# Tuning a nanobody against an actinomycete deaminase

The starting design was a 113-residue nanobody, modelled with two of its binding loops, CDR2 and CDR3, lying across helices and loops of an Actinomycetes 2-iminobutanoate/2-iminopropanoate deaminase. Every structure and outcome here was computed rather than measured.

Target: MTISTYFPNSRRPTGAFSPAVRAGAMVFTSGHVGTDPETGQVAGDDIAAQTRATMESIGRTLEAAGAGFADVVSMTVYLTHGEDLRGMDAVYREFFDGTFPARSTVTVAGLARPDFRVEIDAIAIA

Starting nanobody: QVQLVESGGGLVQPGRSLRLSCAASGYTISGIVIAWYRQAPGKQRELVASIFASGYTNYADSVKGRFTISRDNGKNTVYLQMNSLKPEDTAVYYCNVFSRRYWGQGTQVTVSS

Numbering is sequential along each chain, not by an antibody scheme. In CDR2, F52 lay on the target helix spanning E56 to E63, flanked by hydrogen bonds from S50, S54, Y56 and N58. CDR3, from F98 to Y102, touched the target at A67 to D71 and F95 to D97.

All mutations were in the nanobody. Each mutant was built from and compared with the baseline, the best design so far, and was kept only if it improved on it.

## 1. S54L/Y102R

Predicted binding was sharply reduced by S54L/Y102R, and no reliable pose emerged. S54 in CDR2 had hydrogen-bonded to target E56, and Y102 in CDR3 to target D97. Leucine lacks a hydroxyl and arginine a ring, so either change could have been responsible.

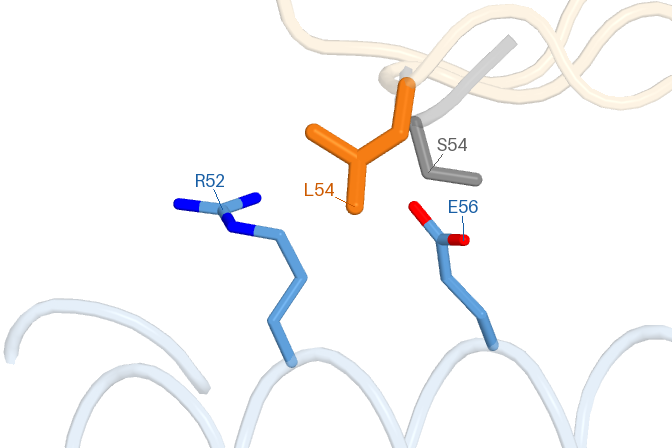
S54L overlaid on the baseline pose near target R52 and E56, with the old side chain gray, the new one orange and target residues blue. Throughout, dashed lines are the polar contacts of just the one model drawn; some don't hold up in repeat predictions, and the text doesn't count them.

## 2. F52Y/F98Q

F52Y/F98Q was computed to be highly unfavorable. The phenylalanines had rested on the target's E56 to E63 helix and F95 to D97 stretch, respectively. Making both more polar may have spoiled this packing, though the model was too uncertain to tell.

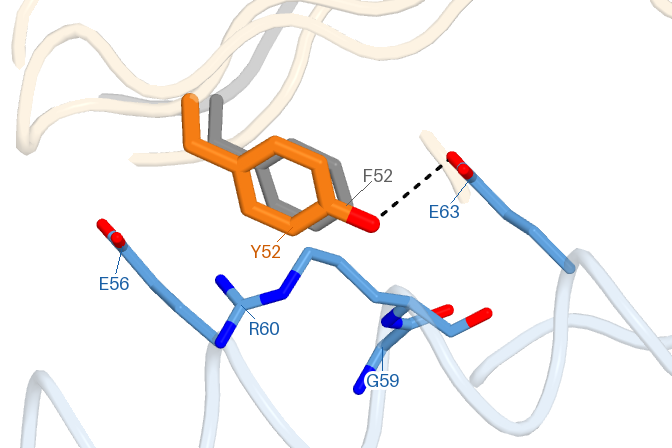
F52Y beside target E56, G59, R60 and E63.

## 3. S99R/R101K

With S99R/R101K in CDR3, predicted binding was greatly reduced and placement became uncertain. S99 had nestled against the target backbone at F69 and A70, perhaps leaving little room for arginine. Lysine kept the charge R101 had paired with target D97, but offers fewer hydrogen bonds.

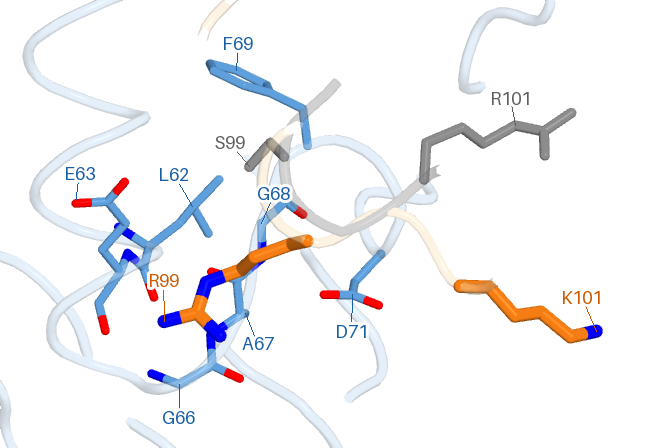
S99R/R101K overlaid on the baseline pose near target E63, G68, F69 and D71.

## 4. I32L

I32L in CDR1 was computed to be very unfavorable. Isoleucine had only grazed target E94, whereas leucine packed on target D97 in a shifted pose. Nanobody R101 gained a salt bridge to target D71, but F52, Y56 and F98 each lost some packing. Isoleucine may have helped position the loops.

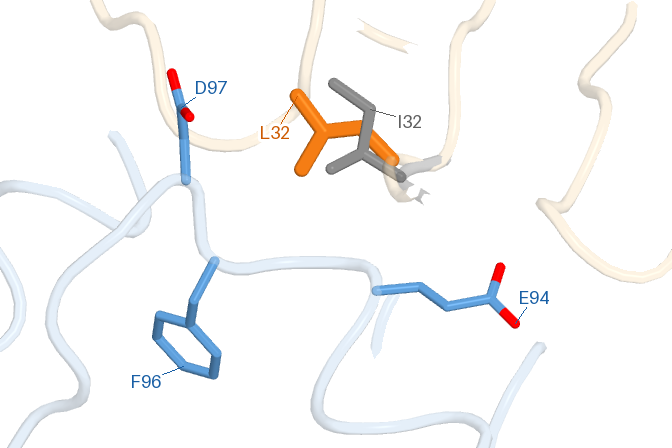
I32L near target E94, F96 and D97, with the old nanobody overlaid on the new pose.

## 5. F52N

F52N greatly reduced predicted binding, leaving no dependable pose. A small polar amide probably could not replace the flat ring covering target G59, where the absence of a side chain exposes the helix surface.

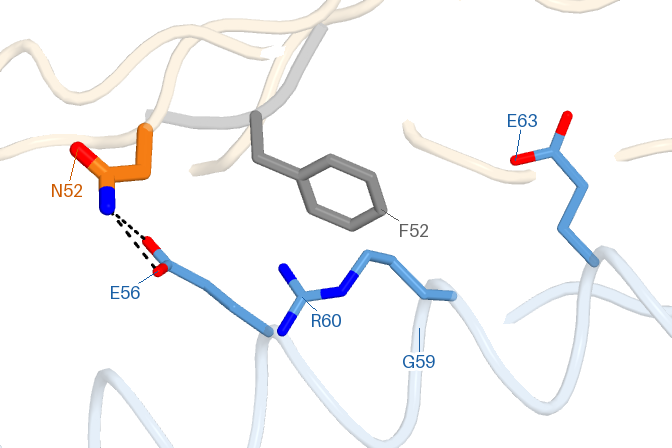
F52N beside target E56, G59, R60 and E63.

## 6. I32M

Predicted binding was also much reduced by I32M, with no clear placement. Isoleucine's faint contact with target E94 hardly explains this. Like leucine, methionine lacks branching next to the backbone, which may have mattered for CDR1's shape.

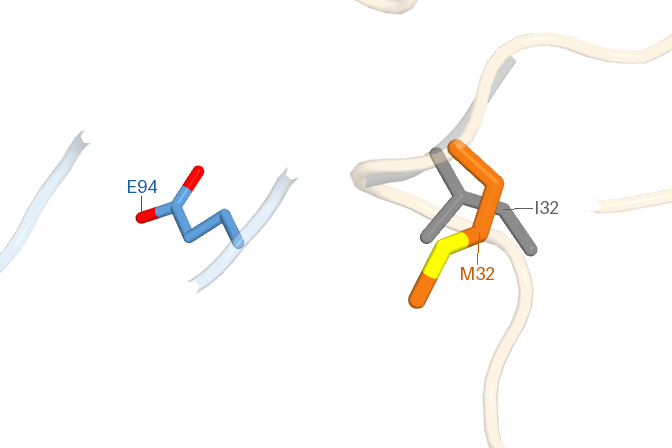
I32M near target E94.

## 7. F98R

F98R was computed to be strongly unfavorable, and its pose was unresolved. Although arginine might have paired with target D97, the ring's nonpolar packing on target F95 and F96 was apparently worth more.

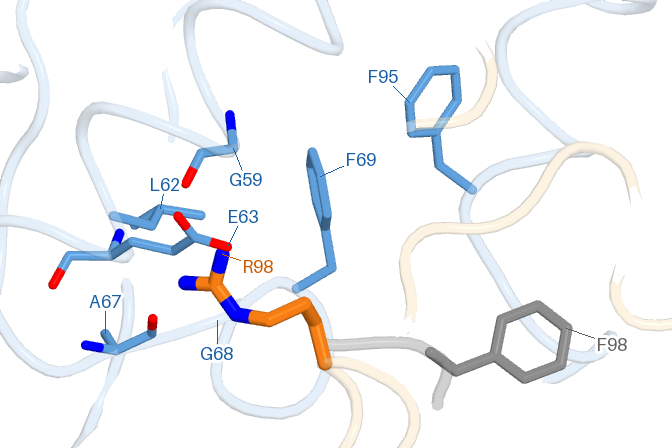
F98R overlaid on the baseline pose near target L62, E63, F69 and F95.

## 8. S99I/Y102A

S99I/Y102A reduced predicted binding. In a different pose, I99 kept the backbone hydrogen bond to target A70 and packed on target F96 and D97, but lost serine's bond to target F69. Alanine preserved none of Y102's hold on target D97.

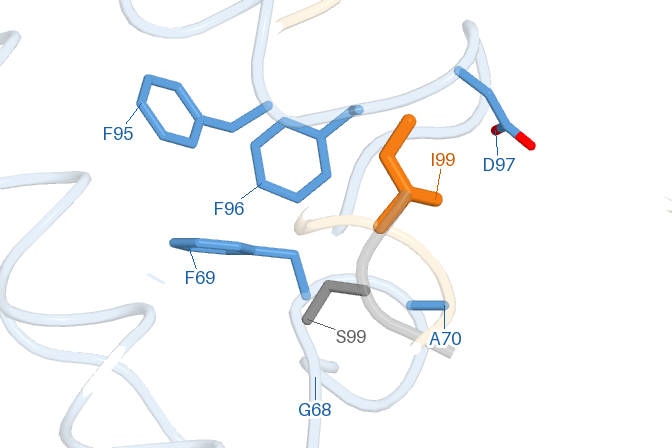
S99I among target F69, A70, F96 and D97.

## 9. Y56M

For Y56M, predicted binding was steeply reduced and no convincing complex formed. Tyrosine had hydrogen-bonded to target N9 and packed on target P37 and R60. Methionine, lacking both hydroxyl and ring, was probably unable to do both jobs.

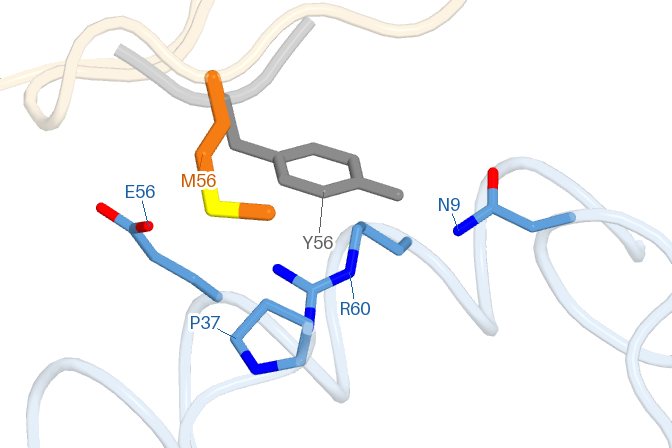
Y56M overlaid on the baseline pose near target N9, P37, E56 and R60.

## 10. A53G

A53G was computed to be favorable and became the baseline. In CDR2, alanine had merely brushed target R52 and E56, whereas glycine hydrogen-bonded to E56 through its backbone. A small adjustment of the loop may have brought that bond within reach.

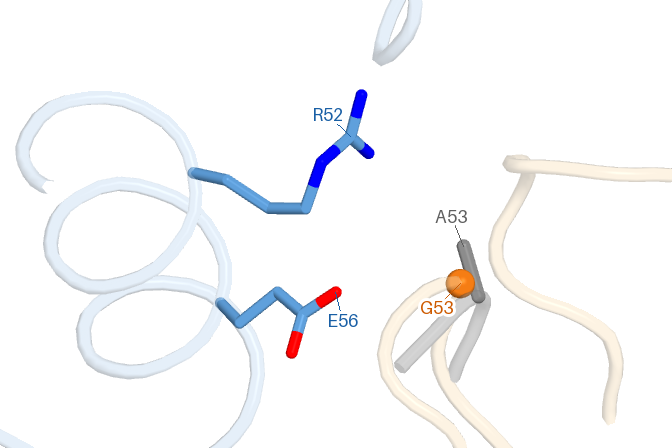
A53G beside target R52 and E56.

## 11. S54G/Y56T

Predicted binding was heavily reduced by S54G/Y56T. The nanobody shifted, and G53 and G54 made no hydrogen bonds to target E56. The shorter T56 packed on target R52 instead of N9, P37 and R60. Trimming both side chains seemingly unseated CDR2.

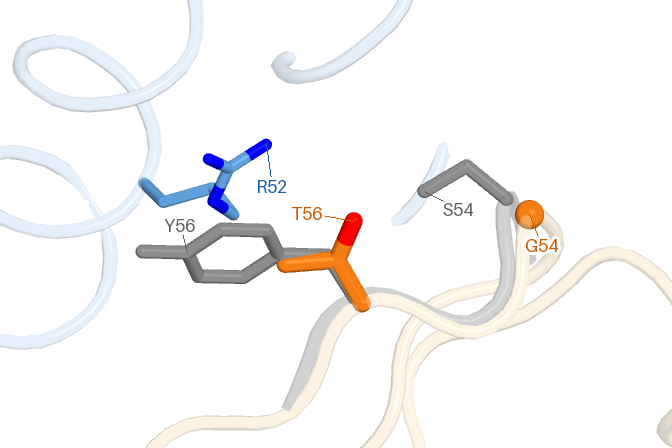
S54G/Y56T near target R52, with the old nanobody overlaid on the new pose.

## 12. R100Q

R100Q was computed to be very unfavorable, with no trustworthy pose. Arginine had packed on target A67 and formed a salt bridge with target D71. Neutral glutamine cannot pair charges, a likely cause of the loss.

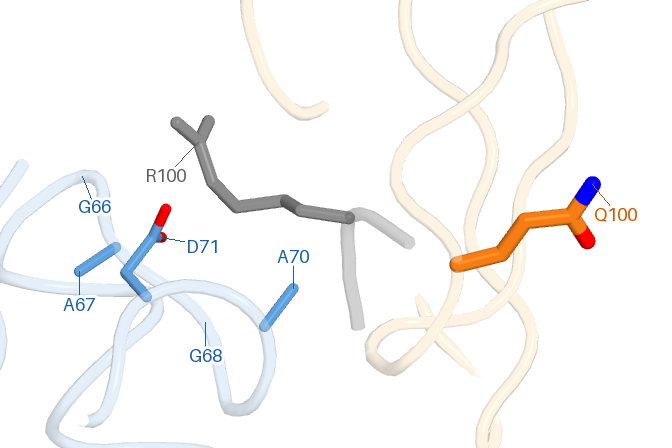
R100Q overlaid on the baseline pose near target A67, G68 and D71.

## 13. G31S/V33I

G31S/V33I in CDR1 improved predicted binding and was carried forward with A53G. Serine, like glycine, only skimmed target R52 and E94. Isoleucine, a carbon larger than valine, kept the contact with target F95 and also reached target F69, while nanobody S99 gained a backbone-to-backbone bond with F69. Fuller nonpolar packing was a plausible cause, though neither mutation was tested alone.

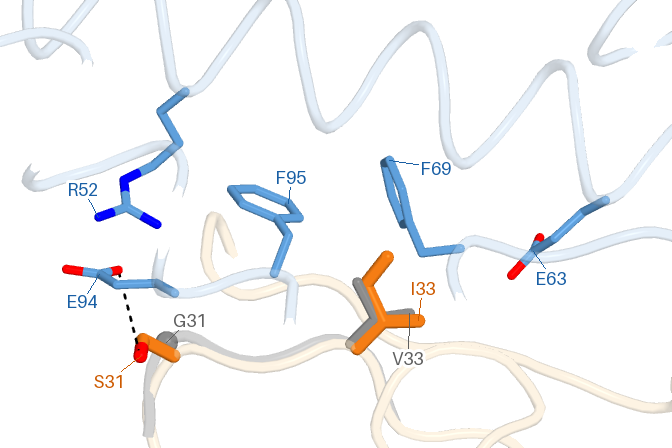
G31S/V33I among target R52, F69, E94 and F95.

## 14. I33Y/Y102H

I33Y/Y102H was computed to be highly unfavorable. Tyrosine hydrogen-bonded to target E63 instead of packing on target F69 and F95, and nanobody S99 lost its bonds to F69. H102 failed to hold target D97. The new polar contact apparently did not compensate.

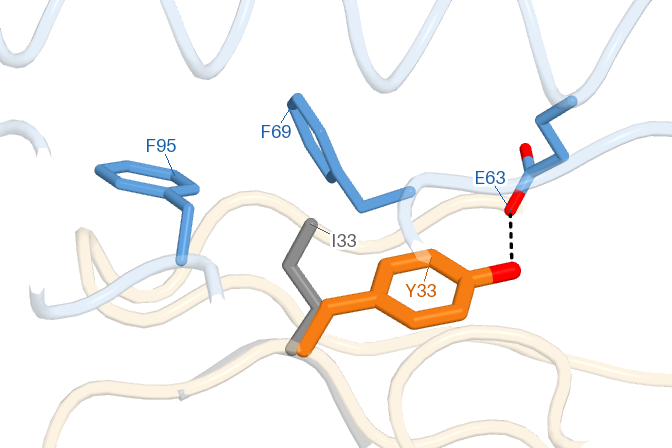
I33Y near target E63, F69 and F95.

## 15. S99T/R100I

Under S99T/R100I, predicted binding was far reduced and the pose moved. T99 lay on target F95 and F96, without serine's hydrogen bonds, while I100 lay on target D97. Nanobody R101 took over the salt bridge to target D71, suggesting that CDR3 had slipped along the surface.

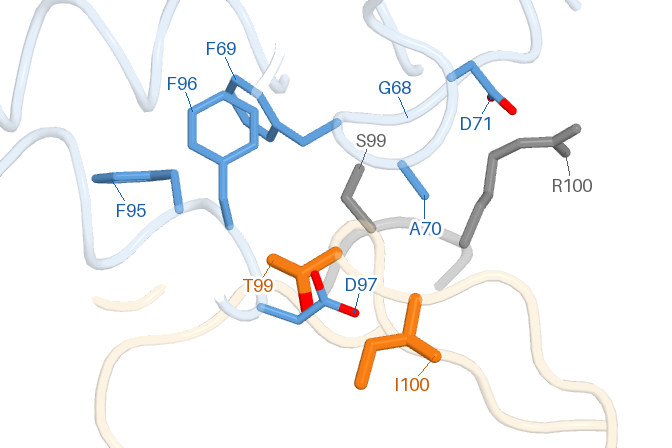
S99T/R100I among target F69, D71, F95, F96 and D97.

## 16. N58E/S99D

N58E/S99D was computed to be strongly unfavorable. In a displaced pose, E58 formed a salt bridge with target R60, but asparagine's hydrogen bond to target E63 was gone, as was nanobody S50's. D99 lost serine's bonds to target F69. Added negative charge may have suited this largely acidic site poorly.

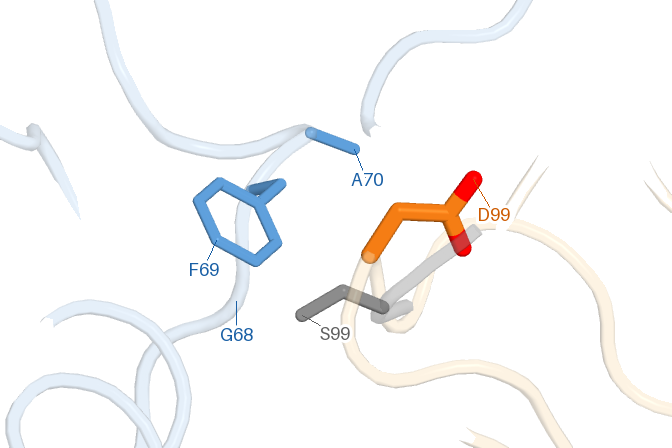
S99D beside target G68, F69 and A70.

## 17. S31G/G53Q

Predicted binding was essentially unchanged by S31G/G53Q, so the baseline stayed. G31 remained marginal, near target E94, and Q53 kept the backbone bond to target E56. That bond therefore did not require glycine, and it may have mattered more than side-chain size.

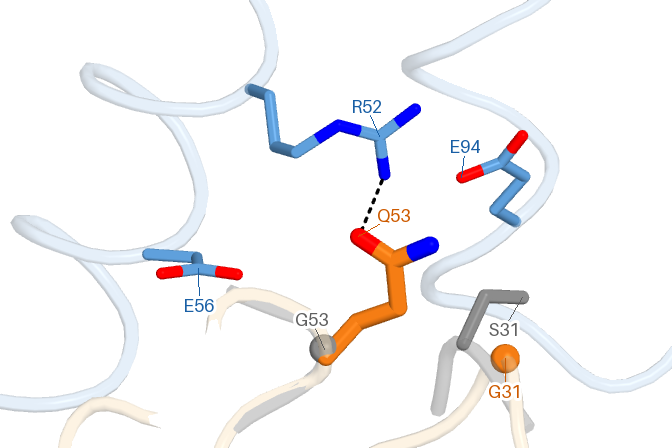
S31G/G53Q near target R52, E56 and E94.

## 18. S99Y

S99Y alone severely reduced predicted binding and gave no credible pose. A bulky ring probably prevented the close approach to target G68, F69 and A70 that serine had allowed.

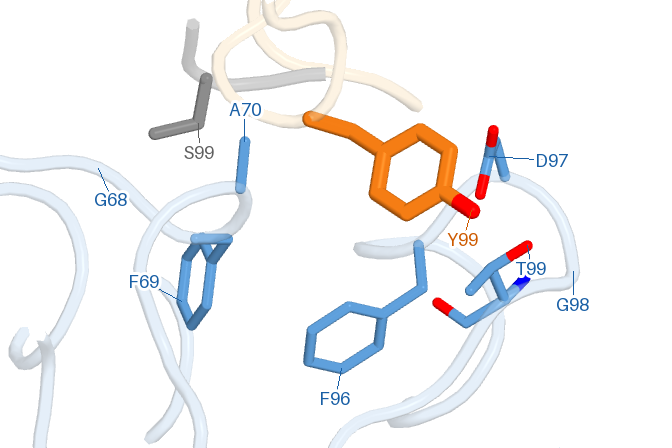
S99Y overlaid on the baseline pose near target F69, A70, F96 and D97.

## 19. I32H/I33H

I32H/I33H was computed to be unfavorable. H32 hydrogen-bonded to the backbone of target E94, and H33 to target E63. However, isoleucine's packing on target F69 and F95 disappeared, along with nanobody S99's bonds to F69, which likely outweighed the polar gains.

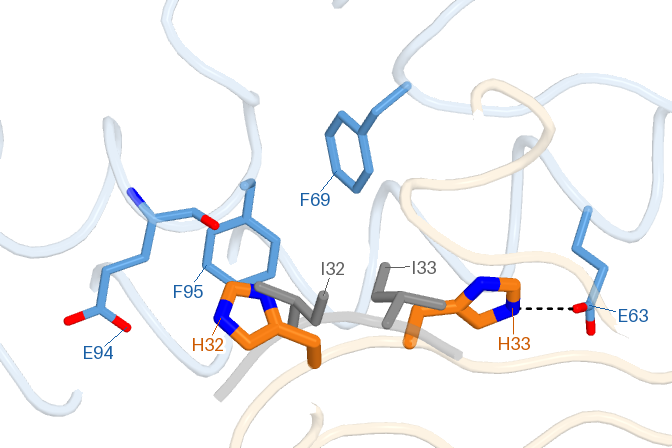
I32H/I33H among target E63, F69, E94 and F95.

## The final design

The best design was mutant 13, carrying G31S/V33I/A53G. Its interface was confidently modelled, and predicted binding was greatly improved over the start.

Final nanobody: QVQLVESGGGLVQPGRSLRLSCAASGYTISSIIIAWYRQAPGKQRELVASIFGSGYTNYADSVKGRFTISRDNGKNTVYLQMNSLKPEDTAVYYCNVFSRRYWGQGTQVTVSS

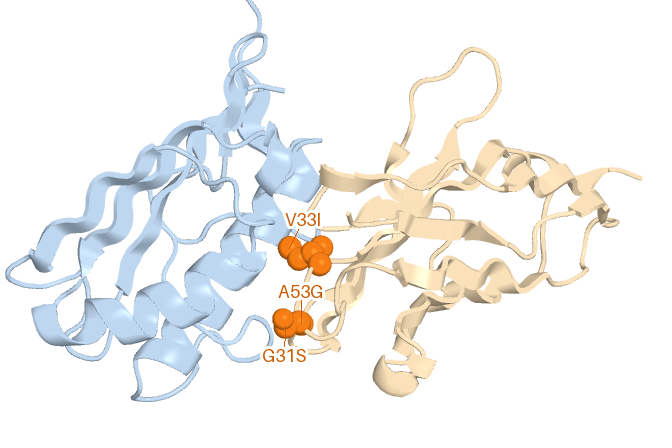
The final complex, with the target pale blue, the nanobody pale orange and side chains differing from the start as orange spheres.

## What this target wants

The predictions favored nonpolar packing surrounded by well-placed polar groups. On the nanobody, that meant phenylalanine at 52 over target G59, phenylalanine at 98 against target F95 and F96, and isoleucine at 33 against target F69 and F95. Tyrosine at 56 supplied both packing and a hydrogen bond, while small serine at 99 fitted against the target backbone.

The target's acidic residues were met by the nanobody's G53 backbone and S54 at E56, S50 and N58 at E63, R100 at D71, and R101 and Y102 at D97. Of these side chains, only R100 was shown to matter by a lone substitution.

Positions 31 and 53 appeared to allow some variation. The predictions argued against replacing the rings at 52, 56 and 98, enlarging 99, neutralizing 100, putting polar rings at 33, or changing I32, despite its slight contact. Mutants that gained a hydrogen bond or salt bridge while giving up established contacts fared worse in the models.